Target sequence, a RelE/ParE family toxin from Actinomycetes: MRYDTVFRPEARAEIRKLPRNVAVKVFRKLPELENDPWAFGTTALVGNPEVRRLRVLAYRVIYTVEQGRMIIWAVHVGHRSDVYD

Starting binder, a nanobody: QVQLQESGGGLVQAGGSLRLSCAASERLSFPLSMGWFRQGPGKEREFAAAIILIIDLTYYADSVKGRFTISRDNDKNTVYLQMNSLKPDDTAVYYCAANSVINVALIRDEKQYNYWGQGTQVTVSS

Backbone model:
């Protein structure tokens, strides 16, 4: 099953502000997630397993999956204490 | 429903240039992908170029890389295809296509695009 990608307005604005190389890496990761949003290297939030995270360099992509879509909610800098590397 | 209107086609000599435009008549949901496909005489429709509008990330068929450039107007739902160094093999009907969602893995696949223009003829004479 393949999933389409949807960006919330806030995430879209955050992506446009990323360093170009980071933004391109986010889009280069999307094909893997479009095939499997639970792919290796993604994590779920404790207490809310429907919210998932993907690490791209120092940034975290926050997303949910519903009705054949992967919904990107936010992209922001991660802290070391918040990261499962 | 989104309507796409192509313009800028015509007859040009080999080595010449043309600029195609595609205007969308309705706001599409973000993120938005738009692209160009072409169908030459007796051939299947094939991918030429696409753009992901959130960061202007572009994709090209190998046959047009370095000669064609896809771009867009920042304030409009309009994309352009600048075609340079045209060859007789570029002769085709060029179709604009769009989708209101993205599937990056399938950006080159015509089946990923839900909205299509009626096409504009480009003819490149020797």
């Amino acid at each position: 099953m393949r999933y389409d990608t949807v960006f919330r307005p806030e995430a879209r604005a955050e992506i446009r502000k990323l360093p170009r190389n980071v933004a391109v890496k986010v889009f280069r990761k999307l094909p893997e997630l479009e095939n499997d949003p639970w792919a290796f290297g993604t994590t779920a939030l404790v207490g809310n397993p429907e919210v998932r995270r993907l690490r791209v360099l120092a940034y975290r992509v926050i997303y949910t999956v519903e009705q054949g879509r992967m919904i990107i909610w936010a992209v922001h800098v991660g802290h070391r204490s918040d990261v499962y590397d | 429903q989104v309507q796409l209107q192509e313009s800028g086609g015509g007859l040009v000599q080999a080595g010449g240039s043309l600029r195609l435009s595609c205007a969308a008549s309705e706001r599409l949901s973000f993120p938005l992908s738009m692209g160009w496909f072409r169908q030459g005489p007796g051939k299947e429709r094939e991918f030429a170029a696409a753009i992901i509008l959130i960061i202007d990330l572009t994709y090209y068929a190998d046959s047009v890389k370095g000669r064609f450039t896809i771009s867009r107007d920042n304030d409009k739902n309009t994309v352009y295809l600048q075609m340079n160094s045209l060859k007789p093999d570029d002769t085709a009907v060029y179709y604009c296509a769009a989708n209101s969602v993205i599937n990056v893995a399938l950006i080159r696949d015509e089946k990923q695009y839900n909205y299509w223009g009626q096409g504009t003829q480009v003819t490149v004479s020797s």

In toxin-antitoxin systems of this kind, a partner antitoxin normally holds the toxin in check. The structures and binding effects described here are all computed predictions; none has been measured. Residues are numbered sequentially along each chain.

The site on the target combines a helical surface with a neighbouring strand. Target I15, A23, V24, F27, L30 and P31 offer greasy contacts, R12, R16, R20 and R28 bring positive charge, and E34 brings negative charge. Beside them run Y3, D4, T5 and F7. In the starting model, the binder's CDR2 places I52, I54, I55 and L57 against the helices, with I54 also reaching F7. CDR3 covers the strand and the far end of the site through V101, I102, N103, V104 and A105. From CDR1, F30 rests on target R12. This design is the first current lead.

Mutant 1: I102->V, N103->L

Two neighbouring CDR3 residues change together. What follows from a smaller side chain at 102 and a greasy one at 103?

Result: Predicted binding is greatly reduced, and the current lead stays. I102 shares a backbone-to-backbone H-bond with target T5, while the N103 side chain H-bonds to the backbone of target Y3 and sits against E34. The mutant has no reliably modelled pose. Leucine cannot H-bond through its side chain, a likely cost, but the two edits are not separated.

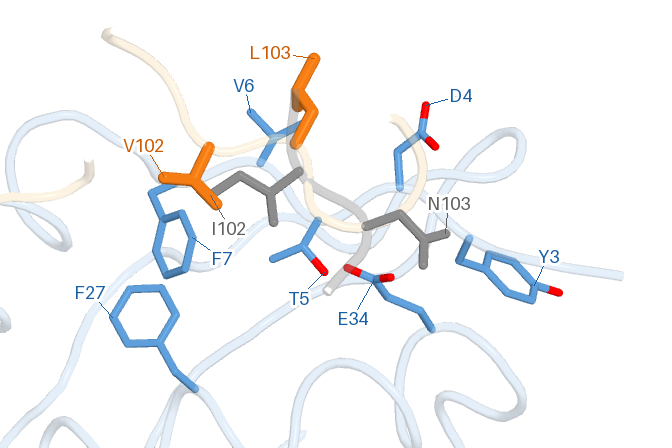
Close-up of I102->V and N103->L: old side chains gray, new ones orange, and target Y3, D4, T5, V6, F7, F27 and E34 blue. Only one of the repeated predictions is pictured each time, with dashes for its possible hydrogen bonds; the text follows the consensus of the predictions, so the two can differ.

Mutant 2: I54->R, I102->V

Can CDR2 position 54 take a long, charged side chain while CDR3 position 102 is trimmed to valine?

Result: This mutant strongly underperforms in silico, so the current lead is kept. I54 nestles among target F7, R12, I15 and F27. Arginine would put positive charge into a largely greasy pocket that already holds R12, which plausibly hurts. The model settles on no dependable pose, and V102 may share the blame.

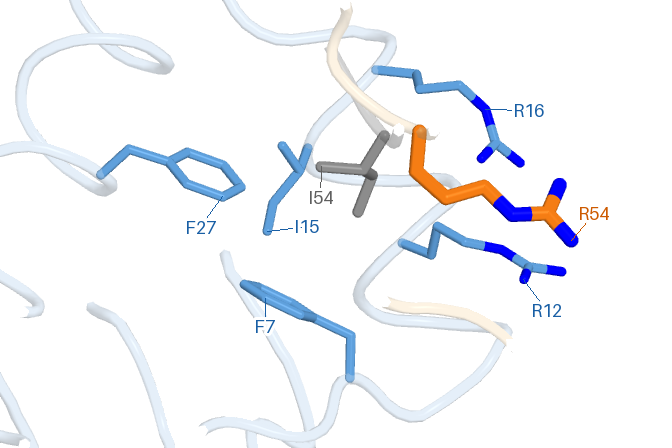
Close-up of I54->R, laid onto the earlier design's pose, with target F7, R12, I15, R16 and F27.

Mutant 3: N114->D

Late in CDR3, a neutral side chain becomes an acid of similar size. Does the added charge matter?

Result: Predicted binding is essentially unchanged, and the current lead remains. Neither N114 nor D114 has a lasting contact with the target, which probably explains the small effect.

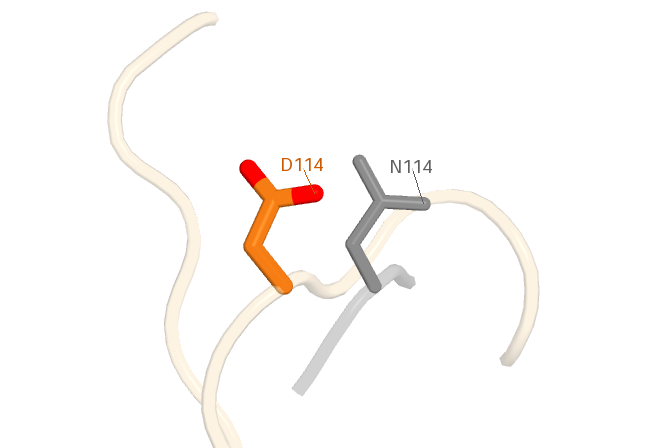
Close-up of N114->D, where no target residue is close enough to be drawn.

Mutant 4: I55->F

At CDR2 position 55, is a larger aromatic ring a good trade for isoleucine?

Result: The edit is expected to hurt badly; the current lead holds. The I55 side chain lies on target A23 and F27, and its backbone H-bonds to R20. No trustworthy placement emerges for F55. The ring may simply be too bulky for this spot, since both residues are greasy.

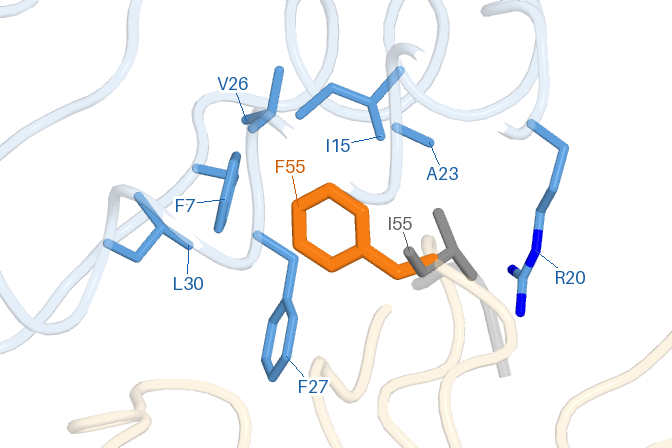
Close-up of I55->F, with target F7, I15, R20, A23, V26, F27 and L30.

Mutant 5: D56->Y

Next door in CDR2, an acid gives way to a large aromatic. How does the design respond?

Result: Predicted binding is reduced, and the current lead stays in place. D56 only grazes target R20, yet it sets a negative charge near a positive one. Tyrosine removes that charge, a possible reason for the drop, though its own position is not confidently modelled.

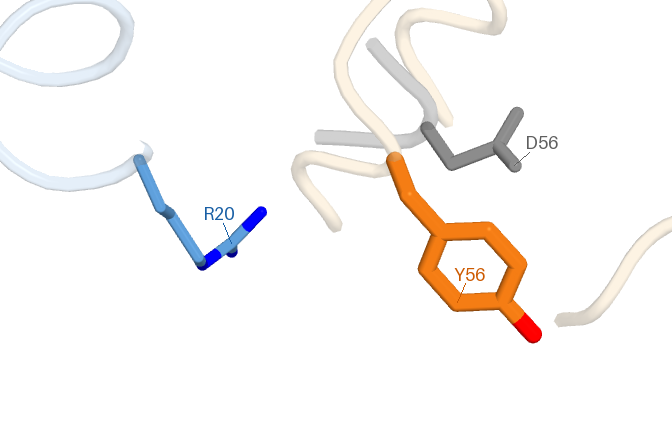
Close-up of D56->Y, with target R20.

Mutant 6: S33->A, V104->P

One edit trims a CDR1 side chain; the other puts proline into CDR3. What is their joint effect?

Result: The pair underperforms in silico, leaving the current lead as it was. S33 has no lasting target contact. V104 covers target L30 and P31, and its backbone H-bonds to E34. With no reliable pose for the mutant, the contacts cannot show which edit is responsible.

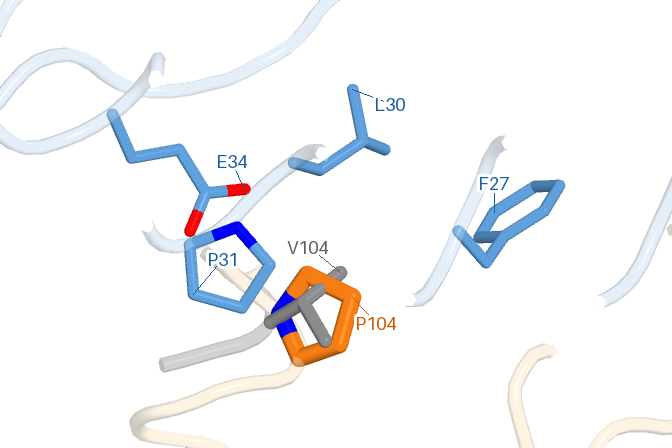
Close-up of V104->P, laid onto the earlier design's pose, with target F27, L30, P31 and E34.

Mutant 7: F30->W, I54->Y

Do larger aromatics suit both CDR1 position 30 and CDR2 position 54?

Result: Together they are expected to hurt, so the current lead is retained. F30 rests on target R12, and I54 fills the space between F7, R12, I15 and F27. Tyrosine is bulkier and more polar than isoleucine, so it may fit that pocket poorly. Neither new side chain is placed with confidence, and the edits are not tested apart.

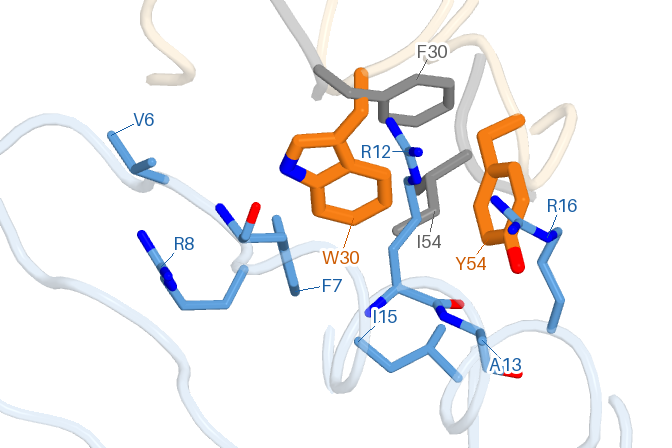
Close-up of F30->W and I54->Y, laid onto the earlier design's pose, with target V6, F7, R8, R12, A13, I15 and R16.

Mutant 8: I102->L, Q112->S

CDR3 position 102 keeps a greasy side chain of a different shape, while position 112 becomes smaller. What changes?

Result: The mutant outperforms by a wide margin in silico and becomes the current lead, carrying L102 and S112 forward. L102 keeps the backbone bond to target T5 and now also lies against F7 and F27. Q112 had only grazed D4, and S112 has no steady contact. I54 gives up its contact with R12. The added greasy contact at 102 probably helps, but the pair is untested separately.

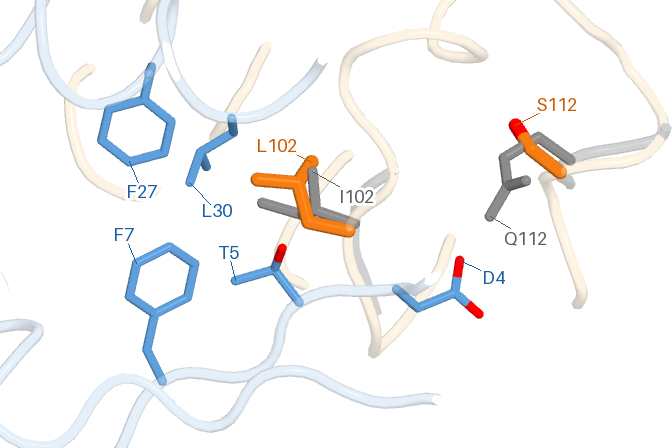
Close-up of I102->L and Q112->S, with target D4, T5, F7, F27 and L30.

Mutant 9: L57->D, L102->G

What if a CDR2 leucine turns acidic and the CDR3 leucine loses its side chain altogether?

Result: Predicted binding falls sharply, and the current lead stands. L57 touches target R20, V24 and F27 only lightly, whereas L102 lies firmly on F7 and F27. Glycine has no side chain to cover those rings, a likely loss. The pose is unreliable, and L57->D may contribute too.

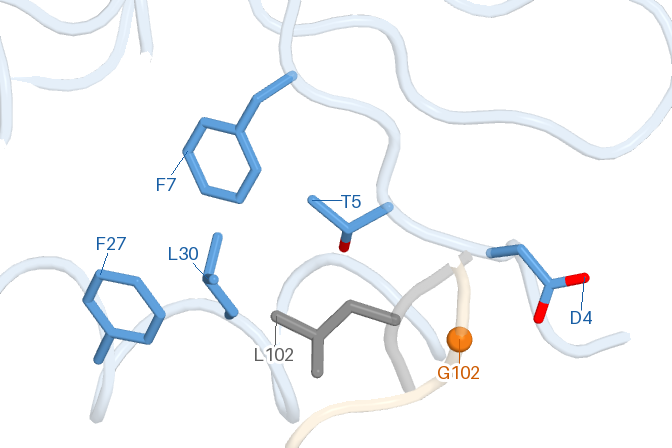
Close-up of L102->G, with target D4, T5, F7, F27 and L30.

Mutant 10: D56->G

Position 56 changes again, this time to a residue with no side chain. Is the acid dispensable?

Result: It appears not: predicted binding is reduced and the current lead is unchanged. G56 still brushes target R20, but the negative charge is gone, as it was with tyrosine. Nearby, I55 also loses its contact with V24. Either change could contribute.

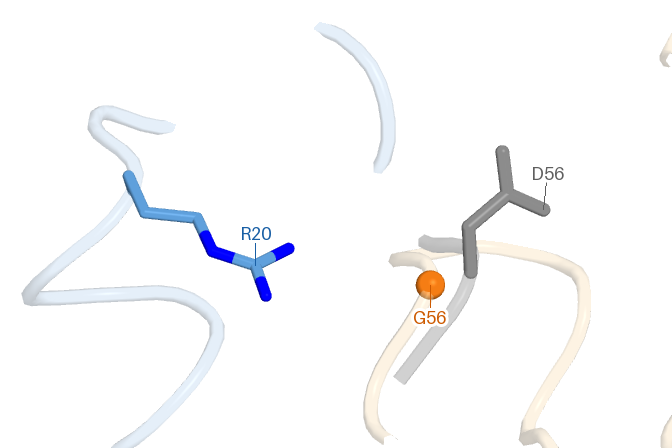
Close-up of D56->G, with target R20.

Mutant 11: F30->N, P31->L

In CDR1, an aromatic becomes polar and the binder's own proline at 31 becomes leucine. How does the loop fare?

Result: The mutant outperforms in silico and is the new current lead, with N30 and L31 carried forward. N30 grazes target R12 much as F30 did. The backbones of L31 and S29 now both H-bond to R12. These bonds may account for the gain, but the two edits cannot be credited individually.

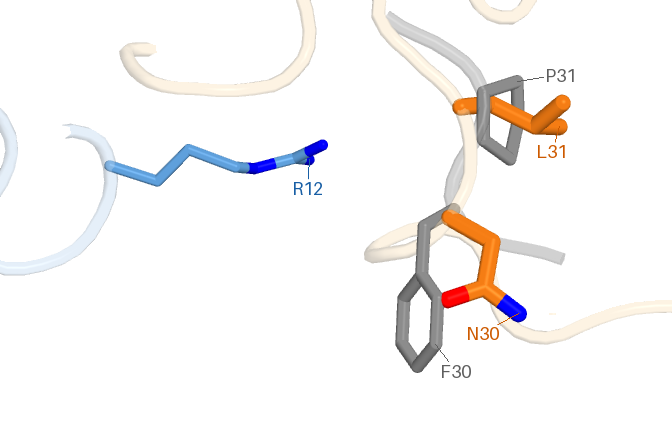
Close-up of F30->N and P31->L, with target R12.

Mutant 12: K111->R

Does exchanging one positively charged CDR3 side chain for another alter anything?

Result: Predicted binding is about the same, and the current lead stays. Position 111 has no steady target contact before or after, and the charge is preserved, so a neutral outcome is unsurprising.

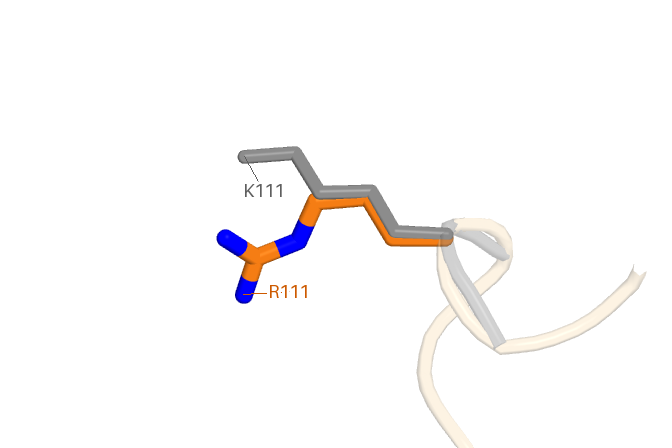
Close-up of K111->R, where no target residue is close enough to be drawn.

Mutant 13: V101->L, V104->M

Can two CDR3 valines both grow into longer greasy side chains?

Result: The pair is expected to hurt severely, and the current lead is kept. V101 touches target D4 and V6; L101 keeps only V6. M104 retains the contacts with L30 and P31 and the backbone bond to E34, and even adds F27. The contacts do not explain so large a drop.

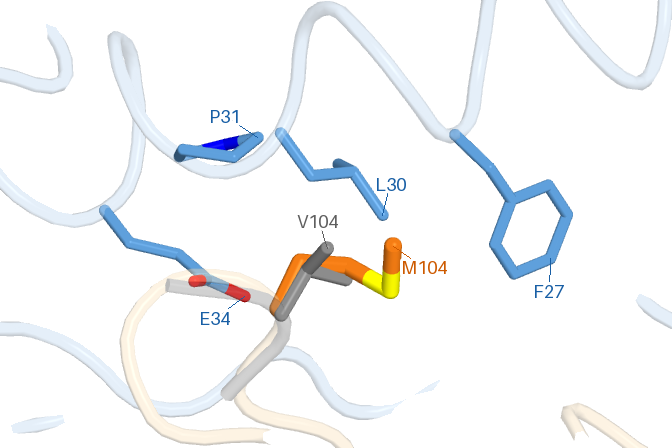
Close-up of V104->M, with target F27, L30, P31 and E34.

Mutant 14: V101->L, L102->T

Here L101 returns beside a smaller, more polar residue at 102. Is this combination tolerated?

Result: It underperforms by a wide margin in silico; the current lead remains. T102 keeps the backbone bond to target T5 but leaves F7 and F27, a plausible cost of its smaller, polar side chain. L101 again loses D4, and N103 loses its H-bond to D4. The separate contributions are unknown.

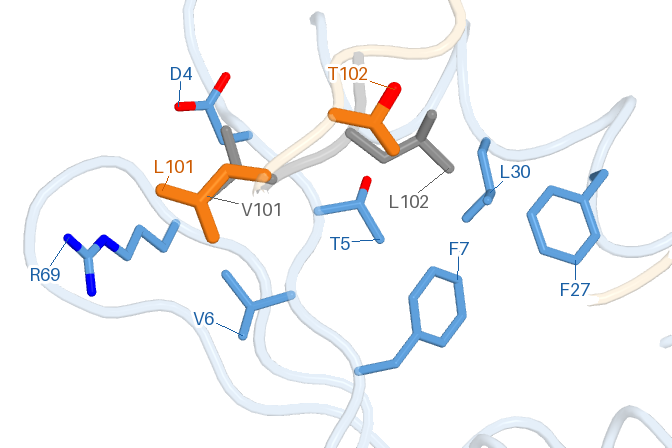
Close-up of V101->L and L102->T, with target D4, T5, V6, F7, F27, L30 and R69.

Mutant 15: I54->T

Position 54 changes alone, to a smaller and more polar side chain. Is threonine enough?

Result: Predicted binding is reduced, so the current lead holds. T54 still meets target I15 and F27 but no longer reaches F7 or R12. The lost greasy coverage is a likely reason.

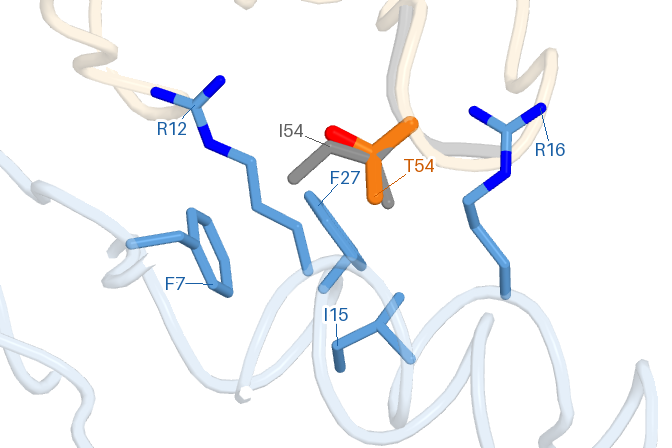
Close-up of I54->T, with target F7, R12, I15, R16 and F27.

Mutant 16: N103->H, V104->E

What happens when CDR3 gains a ring at 103 and an acid at 104?

Result: Predicted binding is greatly reduced, and the current lead stays. N103 H-bonds to target D4 and to the backbone of Y3, while V104 covers L30 and P31. An acid at 104 would sit on greasy ground near the acidic E34, which probably hurts. No pose is dependable, and H103 may matter as well.

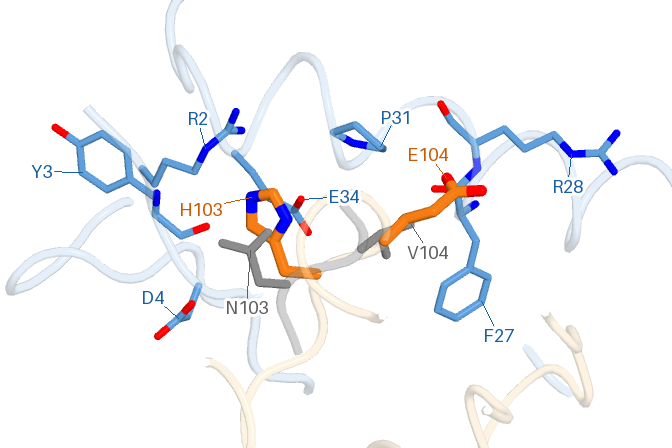
Close-up of N103->H and V104->E, laid onto the earlier design's pose, with target R2, Y3, D4, F27, R28, P31 and E34.

Mutant 17: L102->V, N103->D

Can a shorter greasy residue at 102 work alongside an acid at 103?

Result: The mutant falls far short in silico, and the current lead survives. V102 keeps the backbone bond to target T5 but loses F7 and F27. D103 gains a salt bridge with R2, yet it gives up the H-bonds to Y3 and D4 and brings negative charge close to D4 and E34. That repulsion may outweigh the new bridge, though V102 could also contribute.

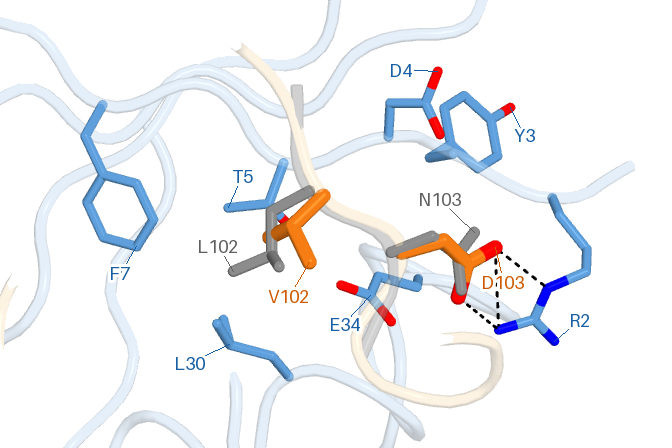
Close-up of L102->V and N103->D, with target R2, Y3, D4, T5, F7, L30 and E34.

Mutant 18: L32->E

In CDR1, a greasy side chain is replaced by an acid. Does charge serve better here?

Result: Predicted binding is improved, and E32 joins the current lead. L32 had lain against target F7; E32 instead forms a salt bridge with R12. Around it, D56 gains a backbone H-bond to R20, while S29 loses its backbone bond to R12. Pairing opposite charges is the likely benefit, and this edit was made alone.

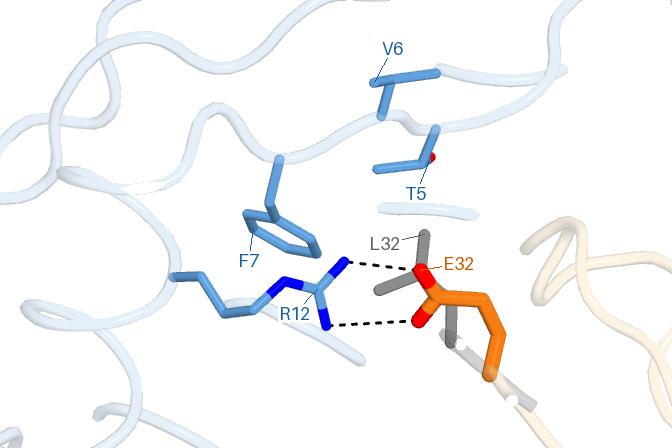
Close-up of L32->E, with target T5, V6, F7 and R12.

The last lead is the best design overall, predicted to be far better than the start. It carries F30->N, P31->L, L32->E, I102->L and Q112->S.

Final design: QVQLQESGGGLVQAGGSLRLSCAASERLSNLESMGWFRQGPGKEREFAAAIILIIDLTYYADSVKGRFTISRDNDKNTVYLQMNSLKPDDTAVYYCAANSVLNVALIRDEKSYNYWGQGTQVTVSS

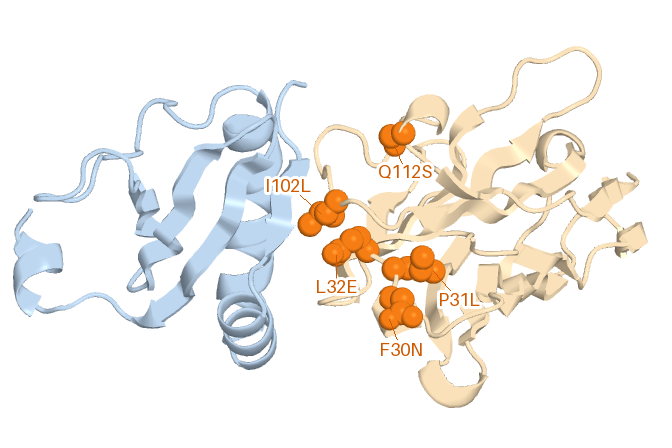
The whole final complex, with the target pale blue, the binder pale orange and the side chains that differ from the start as orange spheres.

What this target wants from a binder

The predictions favor a greasy CDR2 against the target's helices. Position 54 wants isoleucine: threonine alone reduces predicted binding, and arginine and tyrosine fare poorly in combinations. Position 55 also favors isoleucine over bulkier phenylalanine. At 56, keep aspartate near target R20, since tyrosine and glycine each underperform alone.

In CDR3, leucine at 102 is favored beside target T5 and F7. Valine, threonine and glycine there all appear in losing mutants, though always with a second edit, and leucine's own gain came with S112. Asparagine at 103 and valine at 104 look worth keeping, the first for its H-bonds to Y3 and D4, the second for its cover over L30 and P31. Their replacements were never tested alone, so this advice is tentative, as is keeping valine at 101.

In CDR1, an acid at 32 facing target R12 has the clearest support. N30 and L31 are favored only as a pair. Avoid placing positive charge near R12 or extra negative charge near D4 and E34. Positions 111 and 114, away from the contacts, appear to tolerate the mild edits tried.